# Editing an antibody Fv against a DUF7716 domain protein

A tryptophan flanked by aspartates stands out on a loop of the target, a DUF7716 domain-containing protein from Burkholderiales. The site continues across a helical face to an acidic C-terminal tail. Every structure here is a model, and each judgment of binding comes from computation, not measurement.

Target: MKTYRSVQDLLDELDSLDWDSALFVDHRAWMADPWHAEILLLEGDDELEDVAPGTHLPKIAKSRNMRQLFDMQTFRGIVEFERRRNSTASLADIVFAVNYYREMDDFYDPQD

Starting Fv: VH: QVQLQESGPGLVAPSQSLSITCTVSGFSLTSYVVNWVRQPPGKGLEWLGMISQKGTTRYNSALKSRLSISKDNSKSQVFLKMNSLHTDDTARYYCARIEDNSFDYWGQGTTLTVSS VL: DIVLTQSPASLSASVGETVTITCRASGNIKPFLAWYQQKQGKSPQLLVYYAKFLEDGVPSRFSGSGSGTQYSLKINSLQPEDFGSYYCQHVSGSPFTFGGGTKLEIK

This is the structural model for those sequences.
């Protein structure tokens, strides 16, 4: 288990994170200030499969009033797509792309 | 240079077990996910399973009871084991690496024939 | 499990023609879709990832498009080296599945 205090801190480690992991946030905190919202990383079966009864939500995420933001595959995909689409993508561009994907269930691409 | 190479027994009798080794070079198994895919003669591609950087495995649900994937990071080797072989398991078996949510490098494949 | 339906299953075309191969998904795959080319007796080779980006070294006559459940691979001005089989694949959660393939033959 690991906690990030900012999306920038998460992005700085992104390439070293396991494919089979997932990210959790308090969704209200994320929508209010995604730059400073706490992000919980859970890795491996021990952390991800220890779920609250009758749910798919890990107990530690539930106890923190957190819900899944993305699995790692999806989050990396959003960041990688934005960086390949826009070679000078800023932190703000990445946060926008993440929130666009949350709403639209599709990558942000203004050329579409 | 990124390379993957499969090696296996070639010919196996039904009901026996298969072990195929994927030897990788040019990248670390601690940094990349490796997948197994097979292709029966004249047919399409079928995903078998994967092993993540930290060793988490996922399998094709139809084959899960017969498959086991493991690796040795220090030897740069990934192993596919399959039990209770059928003639329908006759195929070319590939290992492939994931990059950008796609299989960017594939081995040459190794042919398994299951015949009495 | 997501099922990918490729069409056509086979296609005959002449050098210089433009062809389009389609891949329909049974559910939204959130453009986690790749296209592969496989020549007879060879391993598959990645052409397109994230539905639309060309892998390095792939000629610009190839293009991918689509979103949601509908995806296409277009090949402009076919060359002799383009004949072979083509597969779509999704990687939106396991199991990863392939389309049934499209065999592109010279006319």
């Amino acid at each position: 288990m690991k906690t990030y205090r900012s999306v920038q801190d998460l992005l700085d480690e992104l390439d070293s994170l396991d494919w089979d992991s997932a990210l959790f946030v308090d969704h209200r905190a994320w929508m209010a200030d995604p730059w400073h919202a706490e992000i919980l990383l859970l890795e491996g079966d021990d952390e991800l499969e220890d779920v609250a009864p009758g749910t798919h939500l890990p107990k530690i995420a539930k106890s923190r009033n957190m819900r899944q933001l993305f699995d790692m595959q999806t989050f990396r995909g959003i960041v990688e797509f934005e960086r390949r689409r826009n070679s000078t993508a800023s932190l703000a561009d990445i946060v926008f792309a993440v929130n666009y994907y949350r709403e639209m269930d599709d990558f942000y691409d203004p050329q579409d | 240079q990124v390379q993957l190479q499969e090696s296996g027994p070639g010919l196996v009798a039904p009901s026996q077990s298969l072990s195929i080794t994927c030897t990788v070079s040019g990248f670390s198994l601690t940094s990349y996910v490796v997948n197994w895919v097979r292709q029966p003669p004249g047919k399409g591609l079928e995903w078998l399973g994967m092993i993540s950087q930290k060793g988490t495995t996922r399998y094709n649900s139809a084959l899960k009871s017969r498959l086991s994937i493991s690796k040795d990071n220090s030897k740069s080797q990934v192993f596919l084991k399959m039990n209770s072989l059928h003639t329908d398991d006759t195929a070319r078996y590939y290992c492939a690496r994931i990059e950008d949510n796609s299989f960017d490098y594939w081995g040459q494949g190794t042919t398994l024939t299951v015949s009495s | 499990d997501i099922v990918l339906t490729q069409s056509p299953a086979s296609l005959s075309a002449s050098v210089g023609e433009t062809v389009t191969i389609t891949c329909r998904a049974s559910g939204n795959i959130k453009p986690f879709l790749a296209w592969y080319q496989q020549k007879q007796g060879k391993s598959p080779q990645l052409l397109v990832y994230y539905a639309k980006f060309l892998e390095d070294g792939v000629p610009s006559r190839f293009s991918g498009s689509g979103s949601g459940t509908q995806y296409s691979l277009k090949i402009n001005s076919l060359q002799p080296e383009d004949f072979g089989s083509y597969y779509c694949q999704h990687v939106s959660g396991s199991p990863f599945t392939f389309g049934g393939g499209t065999k592109l033959e010279i006319k």

Binder residues carry HC (heavy chain) or LC (light chain), numbered sequentially along each chain; unprefixed residues are the target's. Each variant is built from and compared with the incumbent, the best design so far.

Initially, HC Val33, Met50, Ile98 and Asn101 surround that tryptophan, Trp19, while CDR-H2 engages Asp18, Asp20, Glu43 and Asp45. The light chain covers the helix running from Gln73 to Arg84 and reaches the tail around Phe107.

## The helical face and the tail

HC Asp100Asn, in CDR-H3, is predicted to bind better and becomes the incumbent. The aspartate forms a salt bridge with Arg84 but also lies near Glu80, a like charge. Asparagine gives up the bridge and only grazes Glu80, suggesting that the repulsion costs more than the ion pair returns.

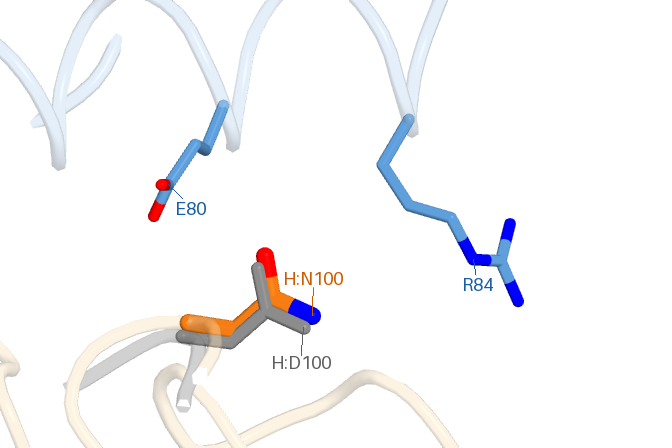
HC Asp100Asn beside Glu80 and Arg84, with the old side chain gray, the new one orange and target residues blue. The close-ups each come from a single predicted structure, whose polar contacts are dashed; the discussion ignores those that don't recur across predictions.

With HC Gln53Ser + Arg58Asn and LC Tyr50Thr + Lys52His, the modelled interface deteriorates sharply, and the edits are dropped. The variant cannot be placed reliably on the target, so its contacts are unknown. In the incumbent, HC Gln53 hydrogen-bonds to the backbone around Trp19, HC Arg58 pairs with Asp20 and Asp45, LC Tyr50 lies along the helix and bonds to Glu80, and LC Lys52 pairs with Asp109 and Asp112. Any of these could matter.

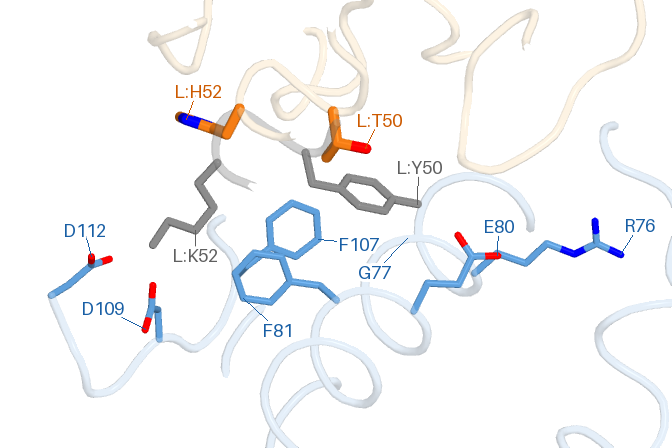
LC Tyr50Thr + Lys52His with Arg76, Gly77, Glu80, Phe81, Phe107, Asp109 and Asp112.

LC Pro31Arg + Val91Leu + Gly93Arg + Ser94Pro is predicted to bind better, and all four edits are carried forward. In CDR-L1, LC Arg31 keeps the proline's contact with Phe107 and adds salt bridges to Asp106, Asp109 and Asp112. In CDR-L3, LC Pro94 rests against Trp19, where serine makes no lasting contact. LC Leu91 retains a backbone hydrogen bond to Gln73, while LC Arg93 loses one. Charge pairing and extra cover for Trp19 are plausible gains, though neither is isolated.

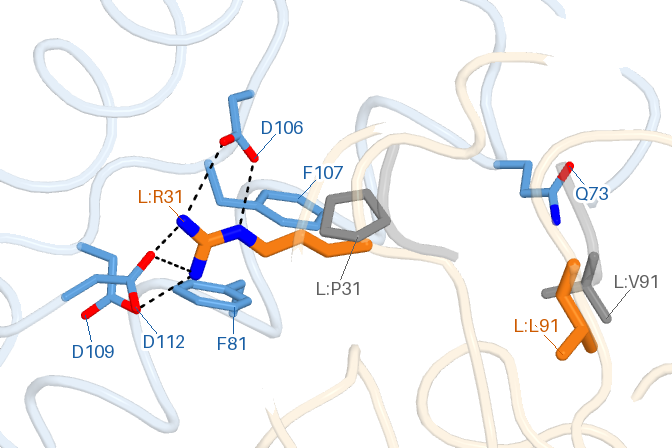
LC Pro31Arg + Val91Leu with Gln73, Phe81, Asp106, Phe107, Asp109 and Asp112.

HC Asn101Ser with LC Arg31Lys + Phe53Tyr + Leu91Arg is predicted to bind far worse and is discarded. LC Lys31 preserves the salt bridges to the tail, and LC Arg91 adds a hydrogen bond to Gln73. However, the shorter HC Ser101 loses asparagine's bond to Gln73, and LC Tyr53 keeps Phe81 and Arg84 but not Arg85. The responsible edit cannot be singled out.

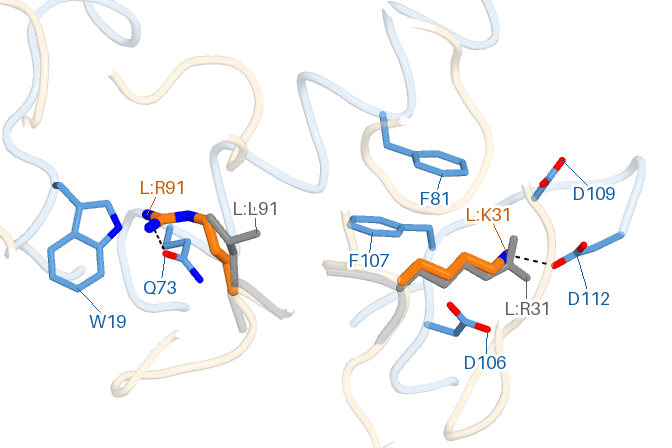
LC Arg31Lys + Leu91Arg with Trp19, Gln73, Phe81, Asp106, Phe107, Asp109 and Asp112.

## Around Asp105, Gln73 and Glu80

LC Glu55Gln leaves predicted binding essentially unchanged, and the incumbent stays. Neither side chain at this CDR-L2 position makes sustained contact with the target, so the charge is probably too remote to matter.

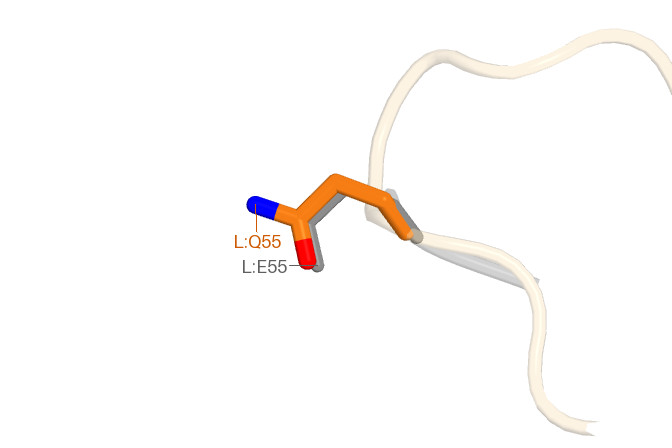
LC Glu55Gln, with no target residue near enough to be drawn.

The modelled interface holds level with LC Asn28Asp, which is not adopted. The asparagine only brushes Asp105, and aspartate puts a like charge beside it. At this marginal contact, water may screen the repulsion.

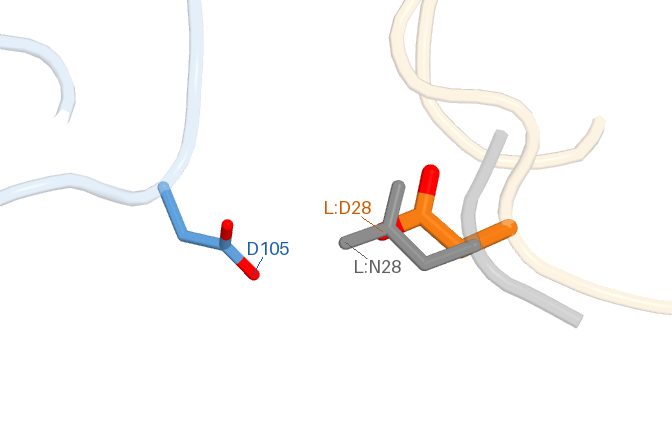
LC Asn28Asp beside Asp105.

LC Leu91Val, a return to the starting residue, is predicted to bind about as well, and leucine stays. Both residues hydrogen-bond to Gln73 through their backbone, which either aliphatic side chain allows. Leucine therefore probably contributes little to the earlier four-edit gain.

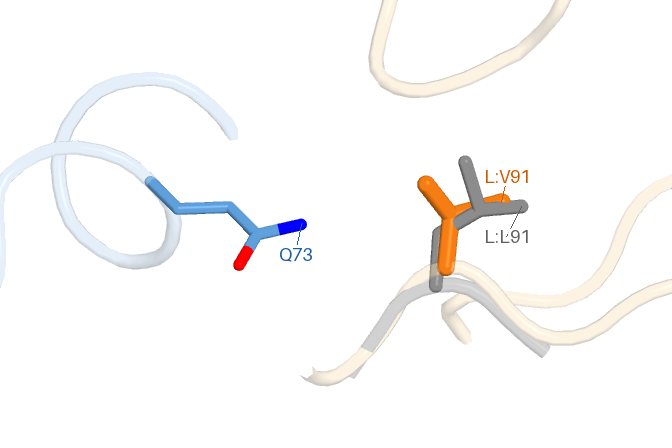
LC Leu91Val beside Gln73.

For HC Asn100Ser the prediction is again level, and asparagine is retained. Serine, too, only skims Glu80. That both neutral residues serve equally supports the idea that the earlier benefit comes from removing the aspartate's charge.

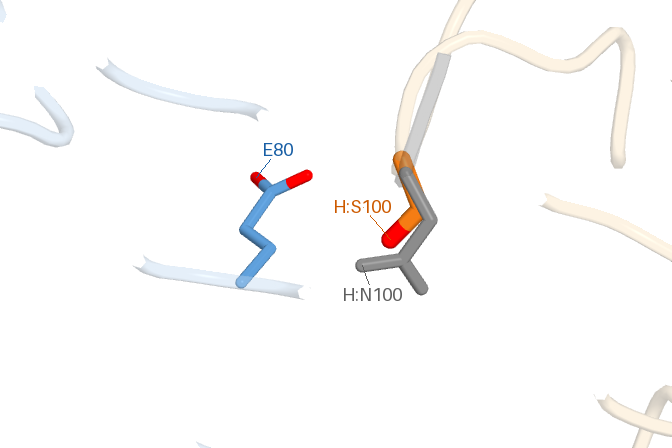
HC Asn100Ser beside Glu80.

## The Trp19 loop, Asp109 and Gln73

HC Val33Ile + Ser52His + Arg58Tyr with LC Arg93Asp makes the modelled interface much worse and is set aside. HC Ile33 still meets Trp19. HC His52 leans on Trp19 and Asp20 but loses serine's hydrogen bond to Asp18, and neighbouring HC Gln53 loses its bonds to the loop. HC Tyr58 cannot replace arginine's salt bridge to Asp20, and LC Asp93 approaches a like charge, Asp71. The loop's polar network seems poorly served by these rings, although the edits are confounded.

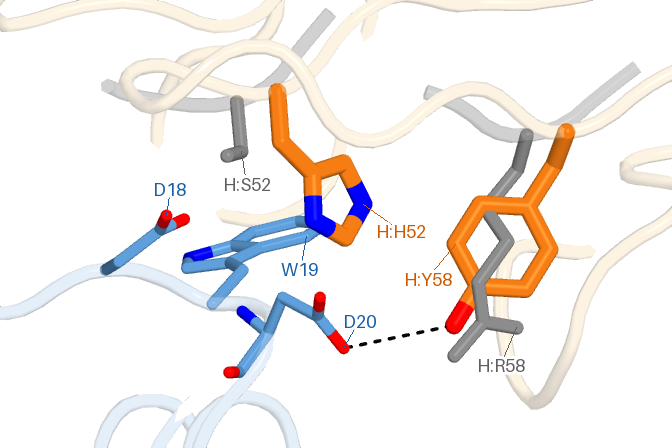
HC Ser52His + Arg58Tyr with Asp18, Trp19 and Asp20.

LC Lys52Tyr is predicted to bind far worse, so lysine stays. In CDR-L2, the lysine lies against Phe81 and pairs its charge with Asp109. Tyrosine does neither and makes only glancing contact with Gln111. The site appears to suit a flexible hydrocarbon stem with a positive tip.

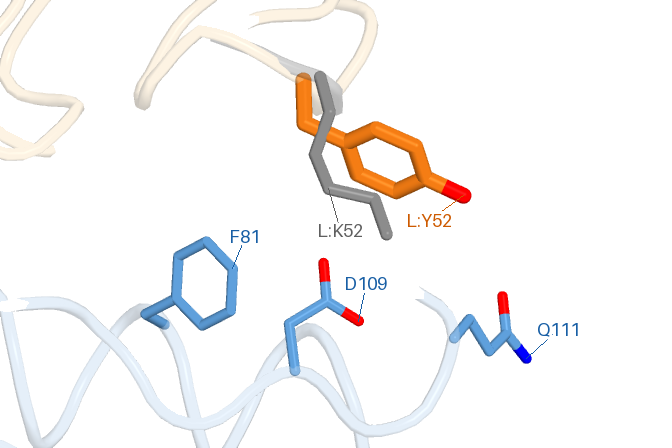
LC Lys52Tyr with Phe81, Asp109 and Gln111.

LC Arg93Gln makes no appreciable difference to the prediction and is not kept. Both side chains sit at the fringe of Gln73, and the arginine has no salt bridge to lose.

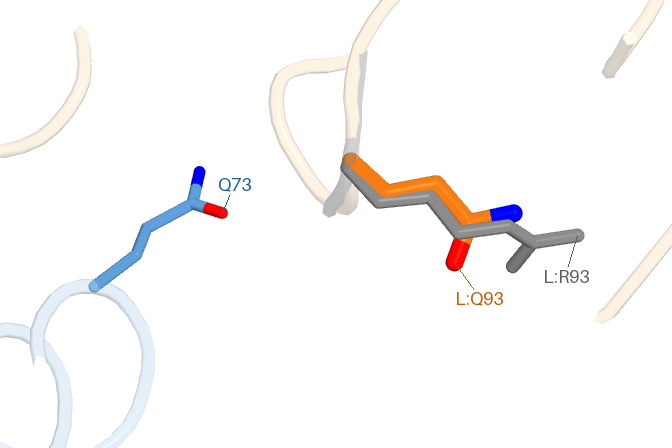
LC Arg93Gln beside Gln73.

Under LC Lys52Asn the modelled interface deteriorates greatly, and the incumbent stands. Asparagine hydrogen-bonds to Asp109, but the salt bridge and the contact with Phe81 are gone. As with tyrosine, a neutral group apparently cannot replace lysine's charge and reach, even when it finds the same partner.

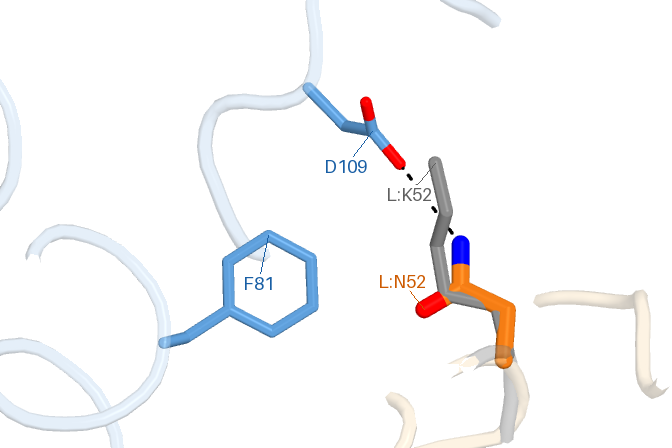
LC Lys52Asn with Phe81 and Asp109.

LC Arg93Phe is predicted to bind much as the incumbent does, and arginine remains. The ring has just as little contact with Gln73. With basic, polar and aromatic residues interchangeable, this side chain seems to do little at the interface.

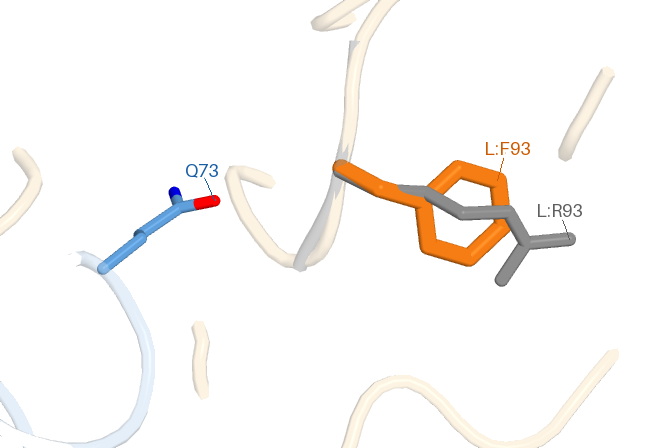
LC Arg93Phe beside Gln73.

## Between Trp19 and the helix

HC Ile98Met improves the modelled interface and joins the incumbent. By now the CDR-H3 isoleucine has no stable target contact, and methionine only just reaches Trp19. Elsewhere, HC Thr56 gains a hydrogen bond to Asp20 and HC Asn101 one to the Gln73 backbone, while LC Phe96 leaves Trp19. The unbranched side chain may let its neighbours settle, but its own contact hardly explains the gain.

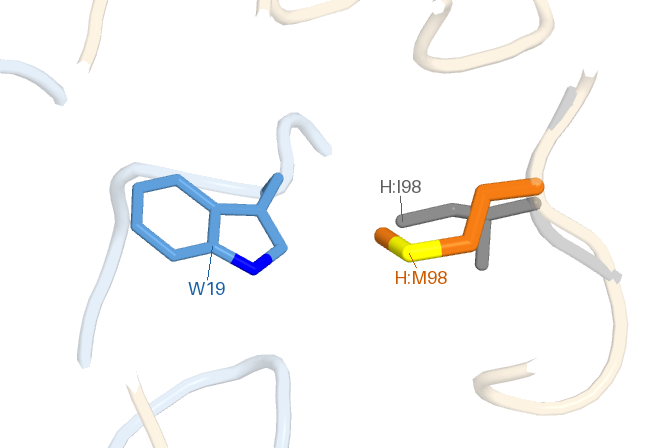
HC Ile98Met beside Trp19.

HC Thr56Tyr with LC Phe32Trp + Lys52Trp + Pro94Trp is predicted to bind much worse and is rejected. HC Tyr56 spreads over Asp18, Asp20, Glu43 and Gly44 but loses threonine's hydrogen bond to Asp20. LC Trp32 keeps phenylalanine's contacts and adds Gln73 and a bond to Tyr101, while LC Trp94 stays on Trp19. LC Trp52 touches Asp112 and abandons Phe81 and Asp109. Given the single edits there, losing this lysine could be enough, so the other rings cannot be judged.

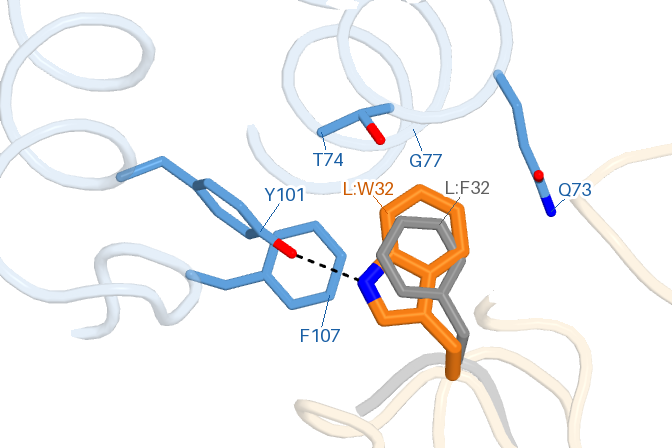
LC Phe32Trp with Gln73, Thr74, Gly77, Tyr101 and Phe107.

The modelled interface deteriorates steeply with HC Asn101Arg, and asparagine is kept. The asparagine hydrogen-bonds to both the side chain and the backbone of Gln73. Arginine retains only the backbone bond and presses against Trp19, while HC Thr56 loses its bond to Asp20 and HC Arg58 its bridge to Asp45. A compact amide probably fits this space in a way that a long cation cannot.

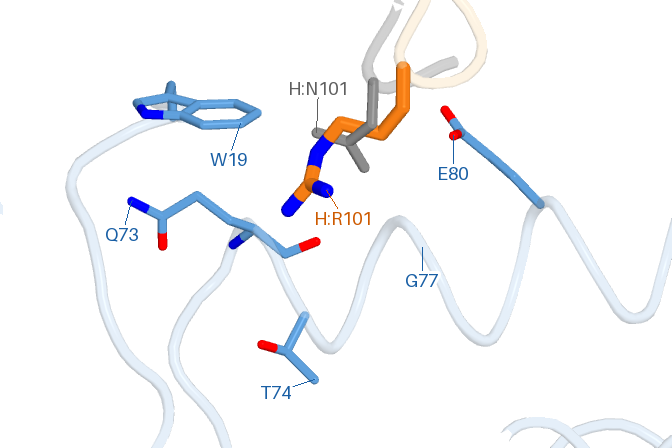
HC Asn101Arg with Trp19, Gln73, Thr74, Gly77 and Glu80.

HC Lys54Leu + Arg58Leu + Asn101Leu with LC Phe32Ile is predicted to bind far worse and is not taken up. The leucines forfeit, respectively, the salt bridge to Glu43, those to Asp20 and Asp45, and the hydrogen bonds to Gln73. LC Ile32 still meets Phe107 but no longer covers Thr74 and Gly77. Aliphatic groups seem to leave these polar partners unsatisfied, though no one edit can be blamed.

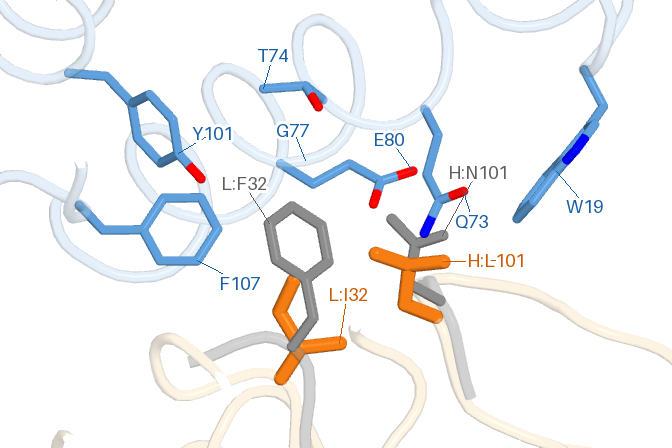
LC Phe32Ile and HC Asn101Leu with Trp19, Gln73, Thr74, Gly77, Glu80, Tyr101 and Phe107.

## The resulting interface

The best design overall carries HC Ile98Met + Asp100Asn and LC Pro31Arg + Val91Leu + Gly93Arg + Ser94Pro. It is predicted to bind far better than the starting Fv, with a confidently modelled interface.

Final Fv: VH: QVQLQESGPGLVAPSQSLSITCTVSGFSLTSYVVNWVRQPPGKGLEWLGMISQKGTTRYNSALKSRLSISKDNSKSQVFLKMNSLHTDDTARYYCARMENNSFDYWGQGTTLTVSS VL: DIVLTQSPASLSASVGETVTITCRASGNIKRFLAWYQQKQGKSPQLLVYYAKFLEDGVPSRFSGSGSGTQYSLKINSLQPEDFGSYYCQHLSRPPFTFGGGTKLEIK

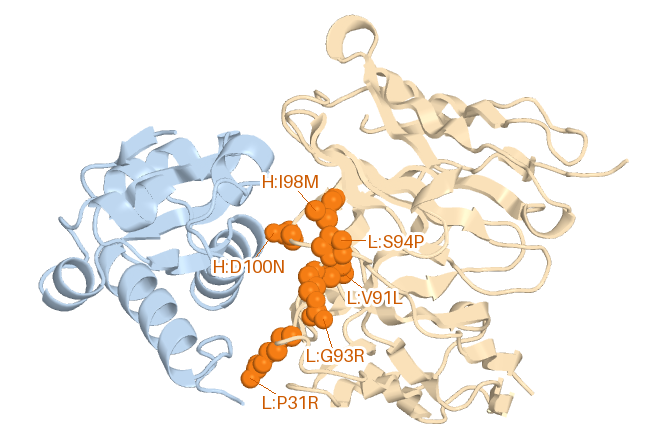
The final complex, with the target pale blue, the binder pale orange and side chains that differ from the start as orange spheres.

## What the target wants from a binder

The predictions favor positive charges placed to meet the target's acids. The clearest case is LC Lys52, spanning Phe81 and Asp109. LC Arg31 on the tail, and HC Lys54 and Arg58 against Glu43, Asp20 and Asp45, fit the pattern but are tested only in combination.

Trp19 takes nonpolar cover from HC Val33, HC Met50 and LC Pro94, with methionine preferred to isoleucine at HC 98. Its flanking aspartates accept hydrogen bonds from the small hydroxyls of HC Ser52 and Thr56. Along the helix, the favored models keep a compact amide at HC 101 for Gln73, a small neutral residue at HC 100 near Glu80, and aromatic rings at LC 32, 50 and 53 over Gly77, Phe81 and Phe107.

The changes tried singly at LC 28, 55, 91 and 93 make little predicted difference. The models argue against an acid at HC 100, a neutral residue at LC 52, arginine at HC 101, and combinations that trade salt bridges and hydrogen bonds for aromatic or aliphatic bulk.